The starting design, a nanobody, lay against a largely helical face of phosphoribosyl-ATP pyrophosphatase from Eubacteriales, with all three CDR loops in contact.

Target sequence: MNQNNVIKDLYEIIEDRKINPGENSYTSYLFEKGLDKILKKVGEECSEVIIGSKNNNKNEIIYEISDLIYHILVLMVEQNIKLEDIEKELSKRREKTGNKKPERIGVDKNS

Starting binder: DVQLVESGGGLVQPGGSLRLSCAASESFSISSDMAWYRQGPGEQRELVAVIERSGDLFYADSVKGRFTISRDNAKNMVYLLMSNLRPEDTAVYYCNRLFSTPWGQGTQVTVSS

Predicted starting complex, target first:
Amino acid sequence: MNQNNVIKDLYEIIEDRKINPGENSYTSYLFEKGLDKILKKVGEECSEVIIGSKNNNKNEIIYEISDLIYHILVLMVEQNIKLEDIEKELSKRREKTGNKKPERIGVDKNS
Amino acid sequence: DVQLVESGGGLVQPGGSLRLSCAASESFSISSDMAWYRQGPGEQRELVAVIERSGDLFYADSVKGRFTISRDNAKNMVYLLMSNLRPEDTAVYYCNRLFSTPWGQGTQVTVSS
């Protein structure tokens, strides 16, 4: 496992579980149940992150964020979304922020 | 520092029943996805059952219909009711949050005549 890219390694493992379903694999079970189940899990884990943050429980927050990331990666595989698709979108946003020039068309003024 | 303690294992004849218990410390929440795993002699640890926060359940094919996972949030307990036990159910059983580490000591279940 490449220790500099744990998220990519996890994505590839999840992808393998869809292609080569494992007996007793929870990930394979999620793909078997389908999109609605996966979406339900994403919503649930998002709520747990909020609850953990409101409770100021750092260990709970770390656990729930990690579990949310996992389920988002499952969703991405289910929908044929690659990690590089996300990276390209985020890179576009970073480039606009970092290289932004004054717009030639008037900038809205608050007055 | 022990957050989850498994108990209720023992020696039982084939066809028998056992109820395993997982007691969580007051500082450990079991309201998340909780799971039972097992590891037989010389085998890799395998997932047995999951109870999700929603109440949705997952069972490994080898135990479906014979095992029941449940949770009592008020007592901070997770249970595994095992019925119609077979020799291949012989293993150390572990409770944890799904995909989480570290592992506790577990509880030994031995199914033998």
């Amino acid at each position: 496992m490449n220790q500099n890219n744990v998220i990519k390694d996890l994505y590839e493992i999840i992808e393998d579980r869809k292609i080569n379903p494992g007996e007793n694999s929870y990930t394979s079970y999620l793909f078997e149940k389908g999109l609605d189940k996966i979406l339900k899990k994403v919503g649930e884990e998002c709520s747990e992150v909020i609850i953990g943050s409101k409770n100021n429980n750092k260990n709970e927050i770390i656990y729930e964020i990690s579990d949310l990331i996992y389920h988002i990666l499952v969703l991405m595989v289910e929908q044929n979304i690659k990690l590089e698709d996300i990276e390209k979108e985020l890179s576009k946003r970073r480039e606009k922020t970092g290289n932004k020039k004054p717009e030639r068309i008037g900038v809205d003024k608050n007055s | 520092d022990v957050q989850l303690v498994e108990s209720g294992g023992g020696l039982v004849q084939p066809g028998g029943s056992l109820r395993l218990s997982c007691a969580a410390s007051e500082s450990f929440s079991i309201s998340s996805d909780m799971a039972w795993y097992r590891q037989g002699p010389g085998e890799q640890r395998e997932l047995v059952a999951v109870i999700e926060r929603s109440g949705d359940l997952f069972y490994a094919d080898s135990v479906k219909g014979r095992f029941t996972i449940s949770r009592d949030n008020a007592k901070n307990m997770v249970y595994l009711l095992m019925s119609n036990l077979r020799p291949e159910d012989t293993a150390v059983y572990y409770c944890n949050r799904l995909f989480s580490t570290p592992w506790g000591q577990g509880t030994q279940v031995t199914v033998s005549s």

Residues are numbered sequentially along each chain, not by an antibody scheme. The binder's acidic D33, E52 and D56 met a lysine patch formed by target K37, K40 and K41, while its R53 paired with target E48. Binder F58, L98 and F99 gathered around target Y26, and binder R97 rested on target Y63. The structures, and every gain, loss or lack of change described here, were computed rather than measured.

The first design combined F28→Y, S54→K, F99→R and S100→T. F99 had packed against target Y26 and Y70, S54 had grazed target K40 and E44, S100 had grazed target Y63, and F28 had no stable contact. With these mutations applied, predicted binding was enhanced, and the design became the current lead. R99 kept the contact with target Y70 and formed a salt bridge to target D67, K54 lay against target E44, and binder R53 gained a bridge to target E64. Added positive charge probably suited this acidic surface, though no single mutation could be credited.

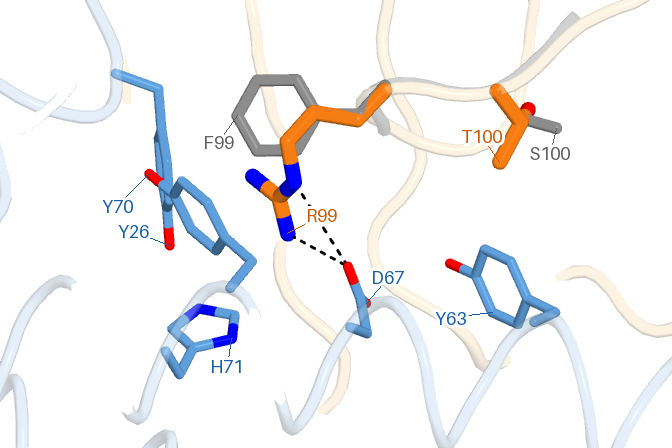
F99→R and S100→T near target Y26, Y63, D67 and Y70, with old side chains gray, new ones orange and target residues blue. These views use one predicted model apiece and draw its polar contacts as dashes; some don't hold up in repeat predictions, and the text doesn't count them.

Next came D33→L, R53→S, F58→H and R99→N. D33 had paired with target K41, R53 with target E48 and E64, and R99 with target D67, while F58 covered target N24, Y26 and Y29. Carrying these mutations, the binder formed a weaker modelled interaction than the current lead. It shifted on the target, and although L33 and H58 touched target Y26, the salt bridges of the replaced residues were gone, a plausible cause of the decline.

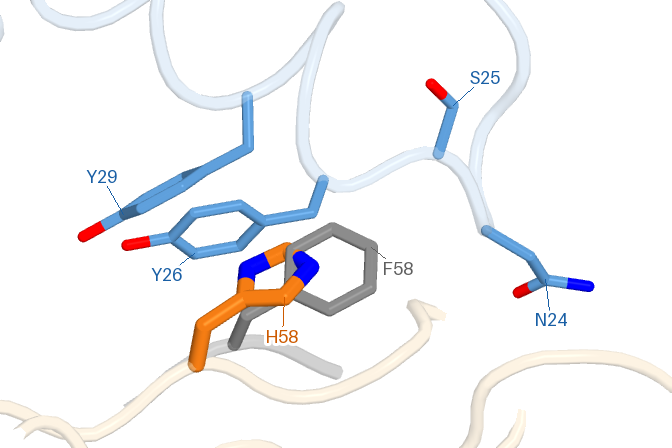
F58→H beside target N24, S25, Y26 and Y29.

E52→M replaced a glutamate that hydrogen-bonded to target Y26 and paired with target K37 and K41. When it was put into the binder, predicted affinity fell sharply. Methionine lay against target Y26 and Y29, but nonpolar packing apparently could not substitute for a carboxylate beside the lysines.

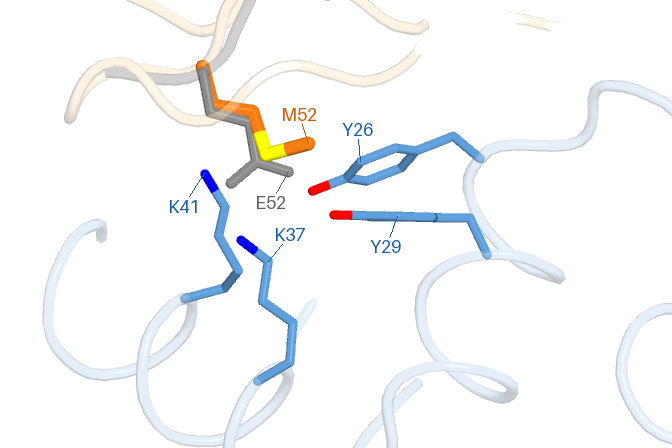
E52→M among target Y26, Y29, K37 and K41.

S32→Y, D33→W, F58→Y and L98→Y were made together. S32 had touched target Y63, D33 had paired with target K41, and F58 and L98 had flanked target Y26. With this set applied, computed binding was greatly reduced. Y32 hydrogen-bonded to target E60, W33 to target E45 and Y58 to the backbone of target S25. The lost D33 salt bridge or the added bulk may have outweighed these new bonds.

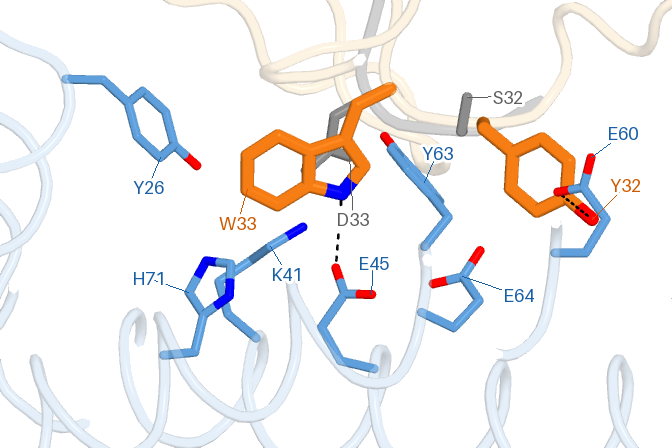
D33→W and S32→Y with target Y26, K41, E45, E60 and Y63.

G55→N altered a CDR2 residue with no lasting target contact. Carrying it, the binder roughly matched the current lead in predicted strength, and the mutation was not kept. Asparagine likewise found no partner, which probably explained the indifference.

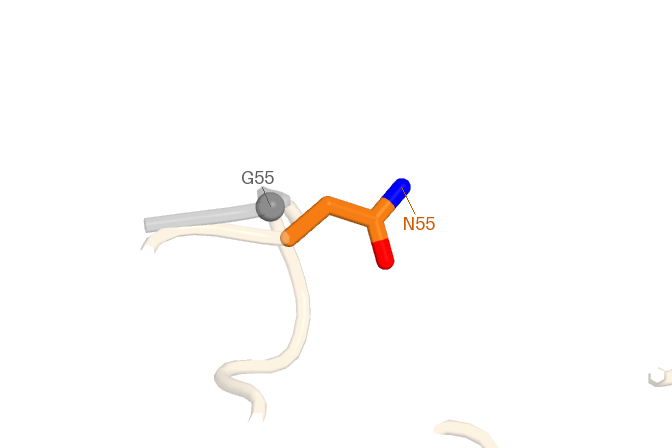
G55→N, with no target residue near enough to draw.

E52→S shortened the side chain that engaged target Y26, K37 and K41. When serine went in, expected affinity fell. It only brushed target Y26 and offered the lysines no charge, again suggesting that the carboxylate mattered.

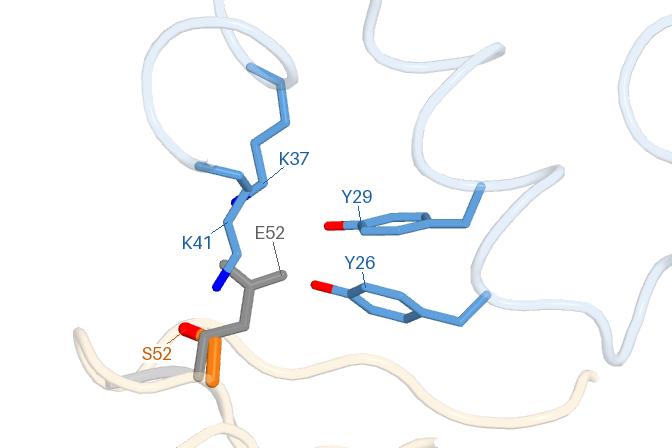
E52→S among target Y26, Y29, K37 and K41.

Another design brought S29→V, S32→G, L57→I and T101→S. S32 had rested on target Y63 and L57 had grazed target Y29, while the others made no stable contact. With these mutations applied, modelled binding was enhanced, and this became the current lead. G32 left target Y63 and V29 reached it, while binder Y28 settled against target N59, E60 and Y63. This rearranged CDR1 packing may have supplied the gain, despite the loss of the bridge from binder E52 to target K41.

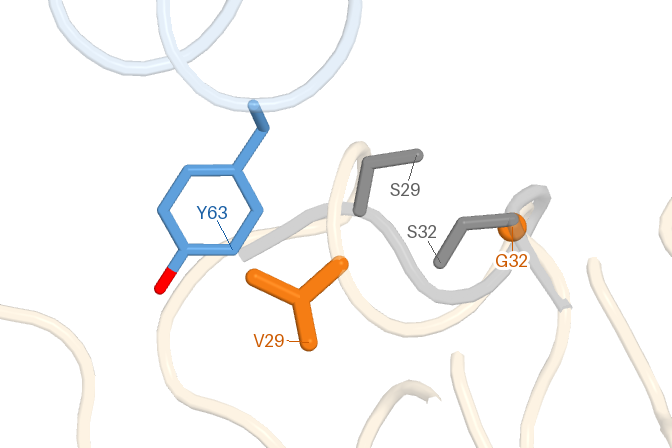
S29→V and S32→G near target Y63, with the old binder laid onto the new pose.

R99→Q removed the charge from a residue that bridged to target D67 and leaned on target Y70. Carrying it, the binder formed a weaker predicted interaction than the current lead. Glutamine merely skimmed target Y70, so the loss likely reflected both the missing ion pair and poorer packing.

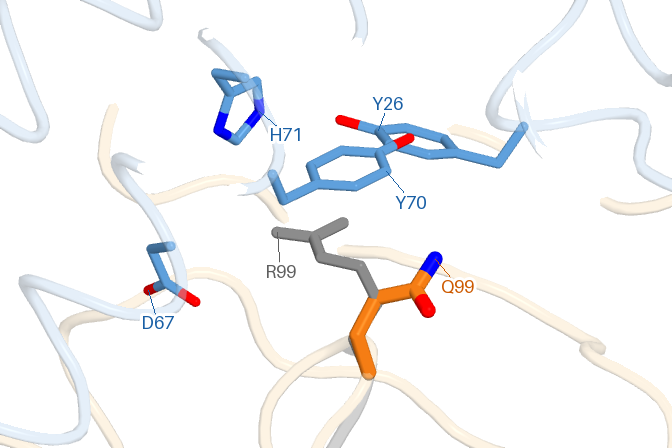
R99→Q near target Y26, D67, Y70 and H71.

F58→M exchanged a ring that by then touched target N24 and Y29 but no longer Y26. When methionine was introduced, computed affinity rose, and the design became the current lead. M58 reached target Y26 while retaining the other contacts, perhaps because a flexible chain followed this surface better than a rigid ring.

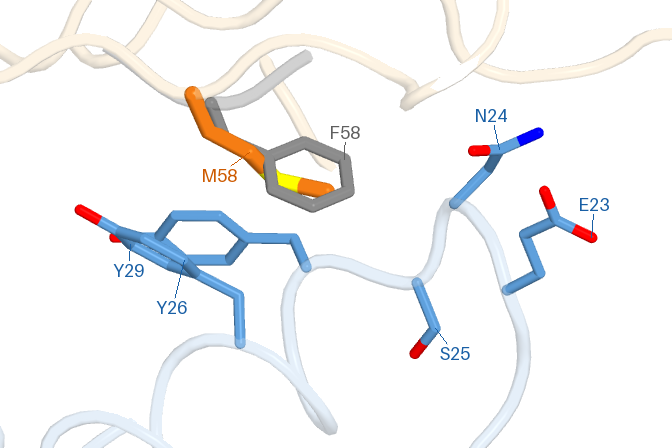
F58→M beside target N24, Y26 and Y29.

R97→Y changed an arginine that lay on target Y63 and paired with target E64 and D67. With it applied, predicted binding was greatly reduced. Tyrosine still packed against target Y63, pointing to the lost salt bridges as the likely cost.

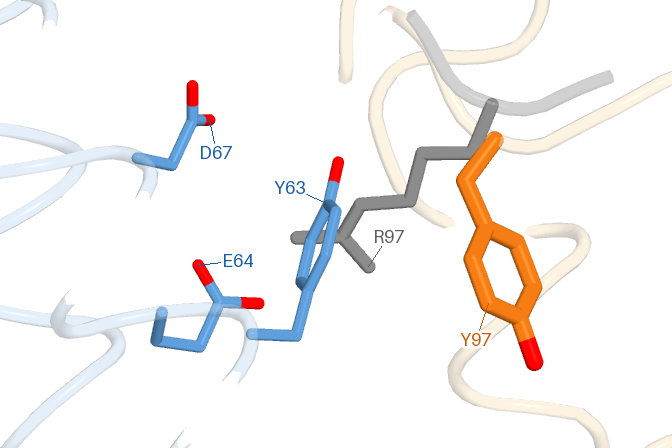
R97→Y with target Y63, E64 and D67.

E52→R, R53→K, M58→I and R97→Y followed. E52 had paired with target K37, R53 with target E45, E48 and E64, and R97 with target E64 and D67, while M58 covered target N24, Y26 and Y29. Carrying this set, the binder formed a far weaker modelled interaction than the current lead. It could not be placed reliably, so new contacts were unknown, though an arginine facing the lysine patch may have been repelled.

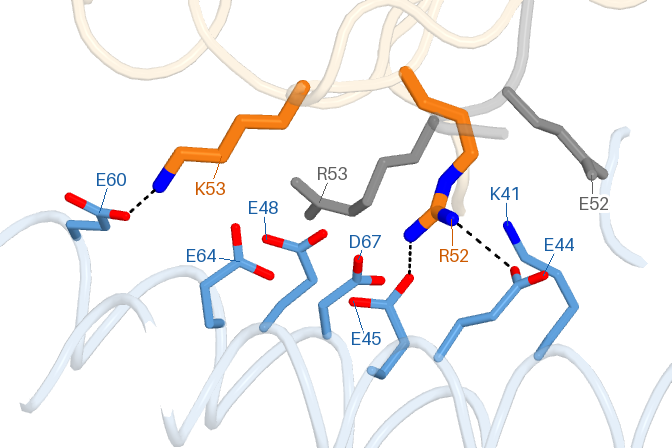
E52→R and R53→K with target K41, E44, E45, E48 and E64.

R97→P put proline in place of the arginine that engaged target Y63, E64 and D67. When it entered the binder, expected affinity dropped steeply. Like tyrosine, proline preserved the contact with target Y63 without the salt bridges, suggesting that packing alone was insufficient.

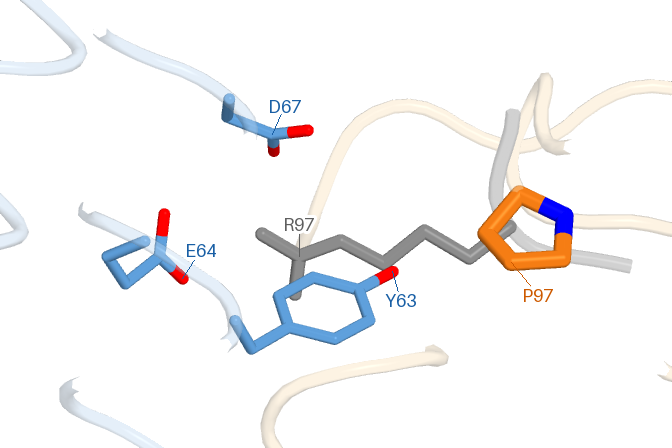
R97→P with target Y63, E64 and D67.

D33→Q, K54→G, R97→N and L98→V replaced, respectively, partners of target K41, of E44, of Y63, E64 and D67, and of Y26. With these applied, computed binding was much reduced. Q33 hydrogen-bonded to target K41 and N97 to target Y63, V98 moved to target Y70, and G54 lost contact. Binder E52 also lost its hydrogen bond to target Y26. Neutral amides seemed poor substitutes for charged groups, although the individual effects were not separable.

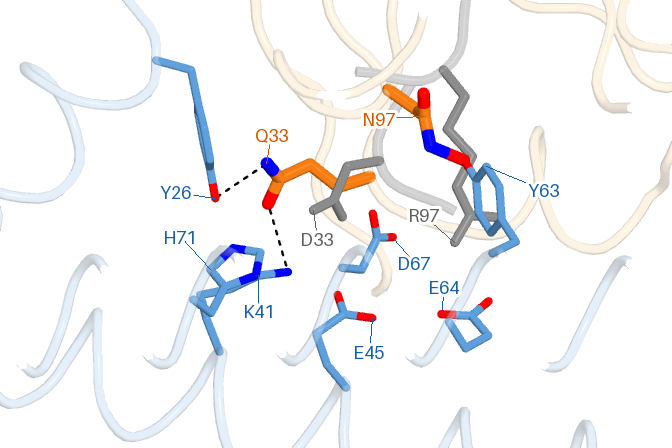
D33→Q and R97→N with target K41, E45, Y63, E64 and D67.

R53→E, M58→I, R97→T and R99→S were then combined. The arginines had between them bridged to target E45, E48, E64 and D67, and M58 had spanned target N24, Y26 and Y29. Carrying these mutations, the binder formed a far weaker predicted interaction than the current lead. E53 set a negative charge beside target E48, I58 retained only target Y29, T97 stayed on target Y63, and S99 hydrogen-bonded to target D67. Lost charge complementarity was a likely contributor.

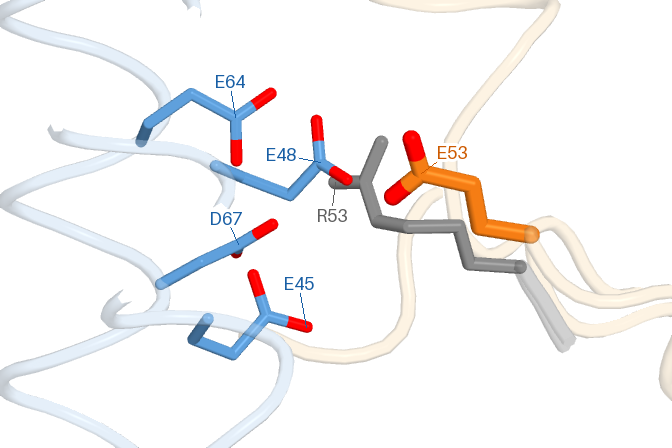
R53→E near target E45, E48, E64 and D67.

I57→L restored the original residue at a position that only grazed target Y29. When leucine was put back, modelled affinity held about level, and the current lead kept its isoleucine. The contact remained marginal, so side-chain branching apparently mattered little.

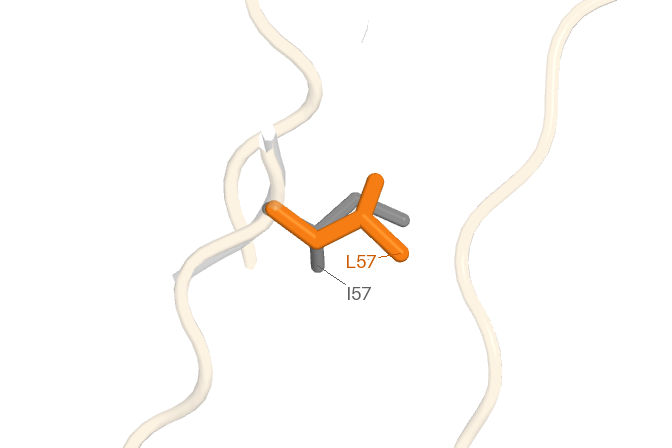
I57→L, with no target residue near enough to draw.

E52→D, R53→Y, I57→L and L98→F came together. E52 had engaged target Y26, K37 and K41, R53 had bridged to target E45, E48 and E64, I57 had brushed target Y29, and L98 had touched target Y26. With this set applied, predicted binding was greatly reduced. No dependable arrangement of the complex emerged, so contacts could not explain the result.

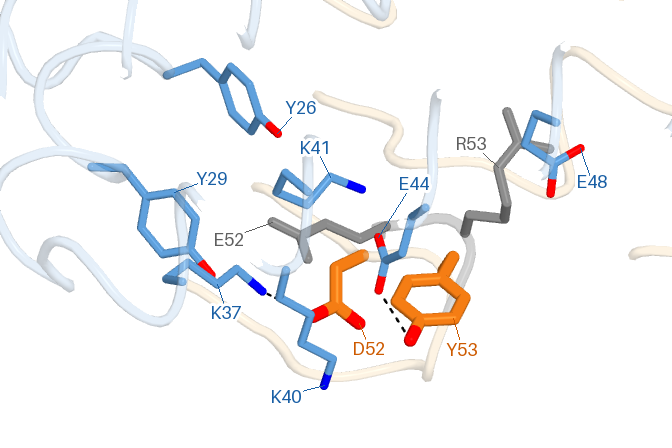
R53→Y and E52→D with target Y26, K37, K41, E44 and E48.

R99→G removed the side chain that met target D67 and Y70. Carrying it, the binder formed a far weaker computed interaction than the current lead. Glycine made no stable contact, and binder M58 came away from target N24 and Y26. Beyond the lost salt bridge, a more flexible CDR3 may have unsettled packing elsewhere.

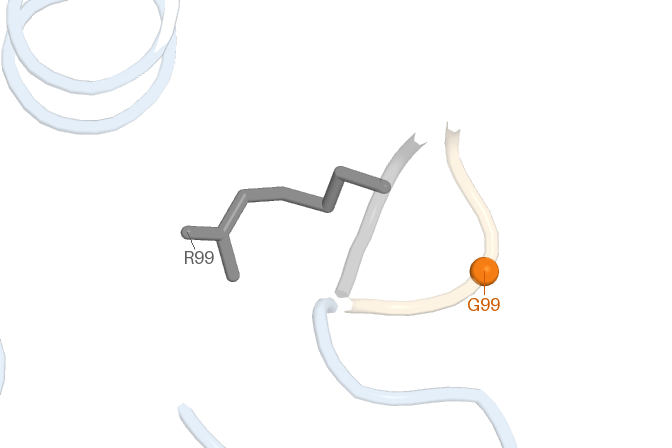
R99→G, with the old binder laid onto the new pose and no target residue near enough to draw.

The best design overall carried F28→Y, S29→V, S32→G, S54→K, L57→I, F58→M, F99→R, S100→T and T101→S. It was predicted to bind far better than the starting nanobody, through a confidently modelled interface.

Its sequence: DVQLVESGGGLVQPGGSLRLSCAASESYVISGDMAWYRQGPGEQRELVAVIERKGDIMYADSVKGRFTISRDNAKNMVYLLMSNLRPEDTAVYYCNRLRTSPWGQGTQVTVSS

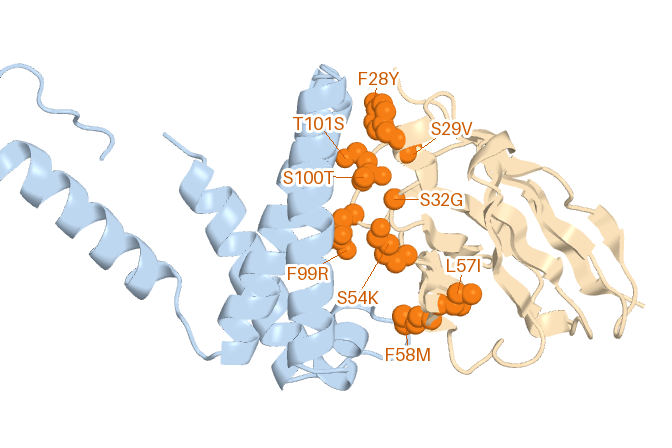
The whole final complex, with the target pale blue, the binder pale orange and side chains that differ from the start as orange spheres.

The predictions favored a binder that matched each charged region of the target. Arginines at binder positions 97 and 99, facing the target's E64 and D67 region, outperformed every single replacement tried. Binder R53 and K54 complemented the neighboring glutamates, although they were only changed in combinations. Opposite the target's lysines, glutamate was favored at binder position 52, where it also hydrogen-bonded to target Y26, with binder D33 and D56 supplying further salt bridges.

Around these charges, the predictions favored close packing on the target's tyrosines: methionine at binder position 58 against target Y26 and Y29 and, less certainly, a CDR1 that laid its Y28 on target Y63. Binder positions 55 and 57 tolerated the single changes tried. The changes to avoid were neutralizing or reversing the paired charges, and trading salt bridges for bulk or neutral hydrogen bonds, even where the replacement still touched the target.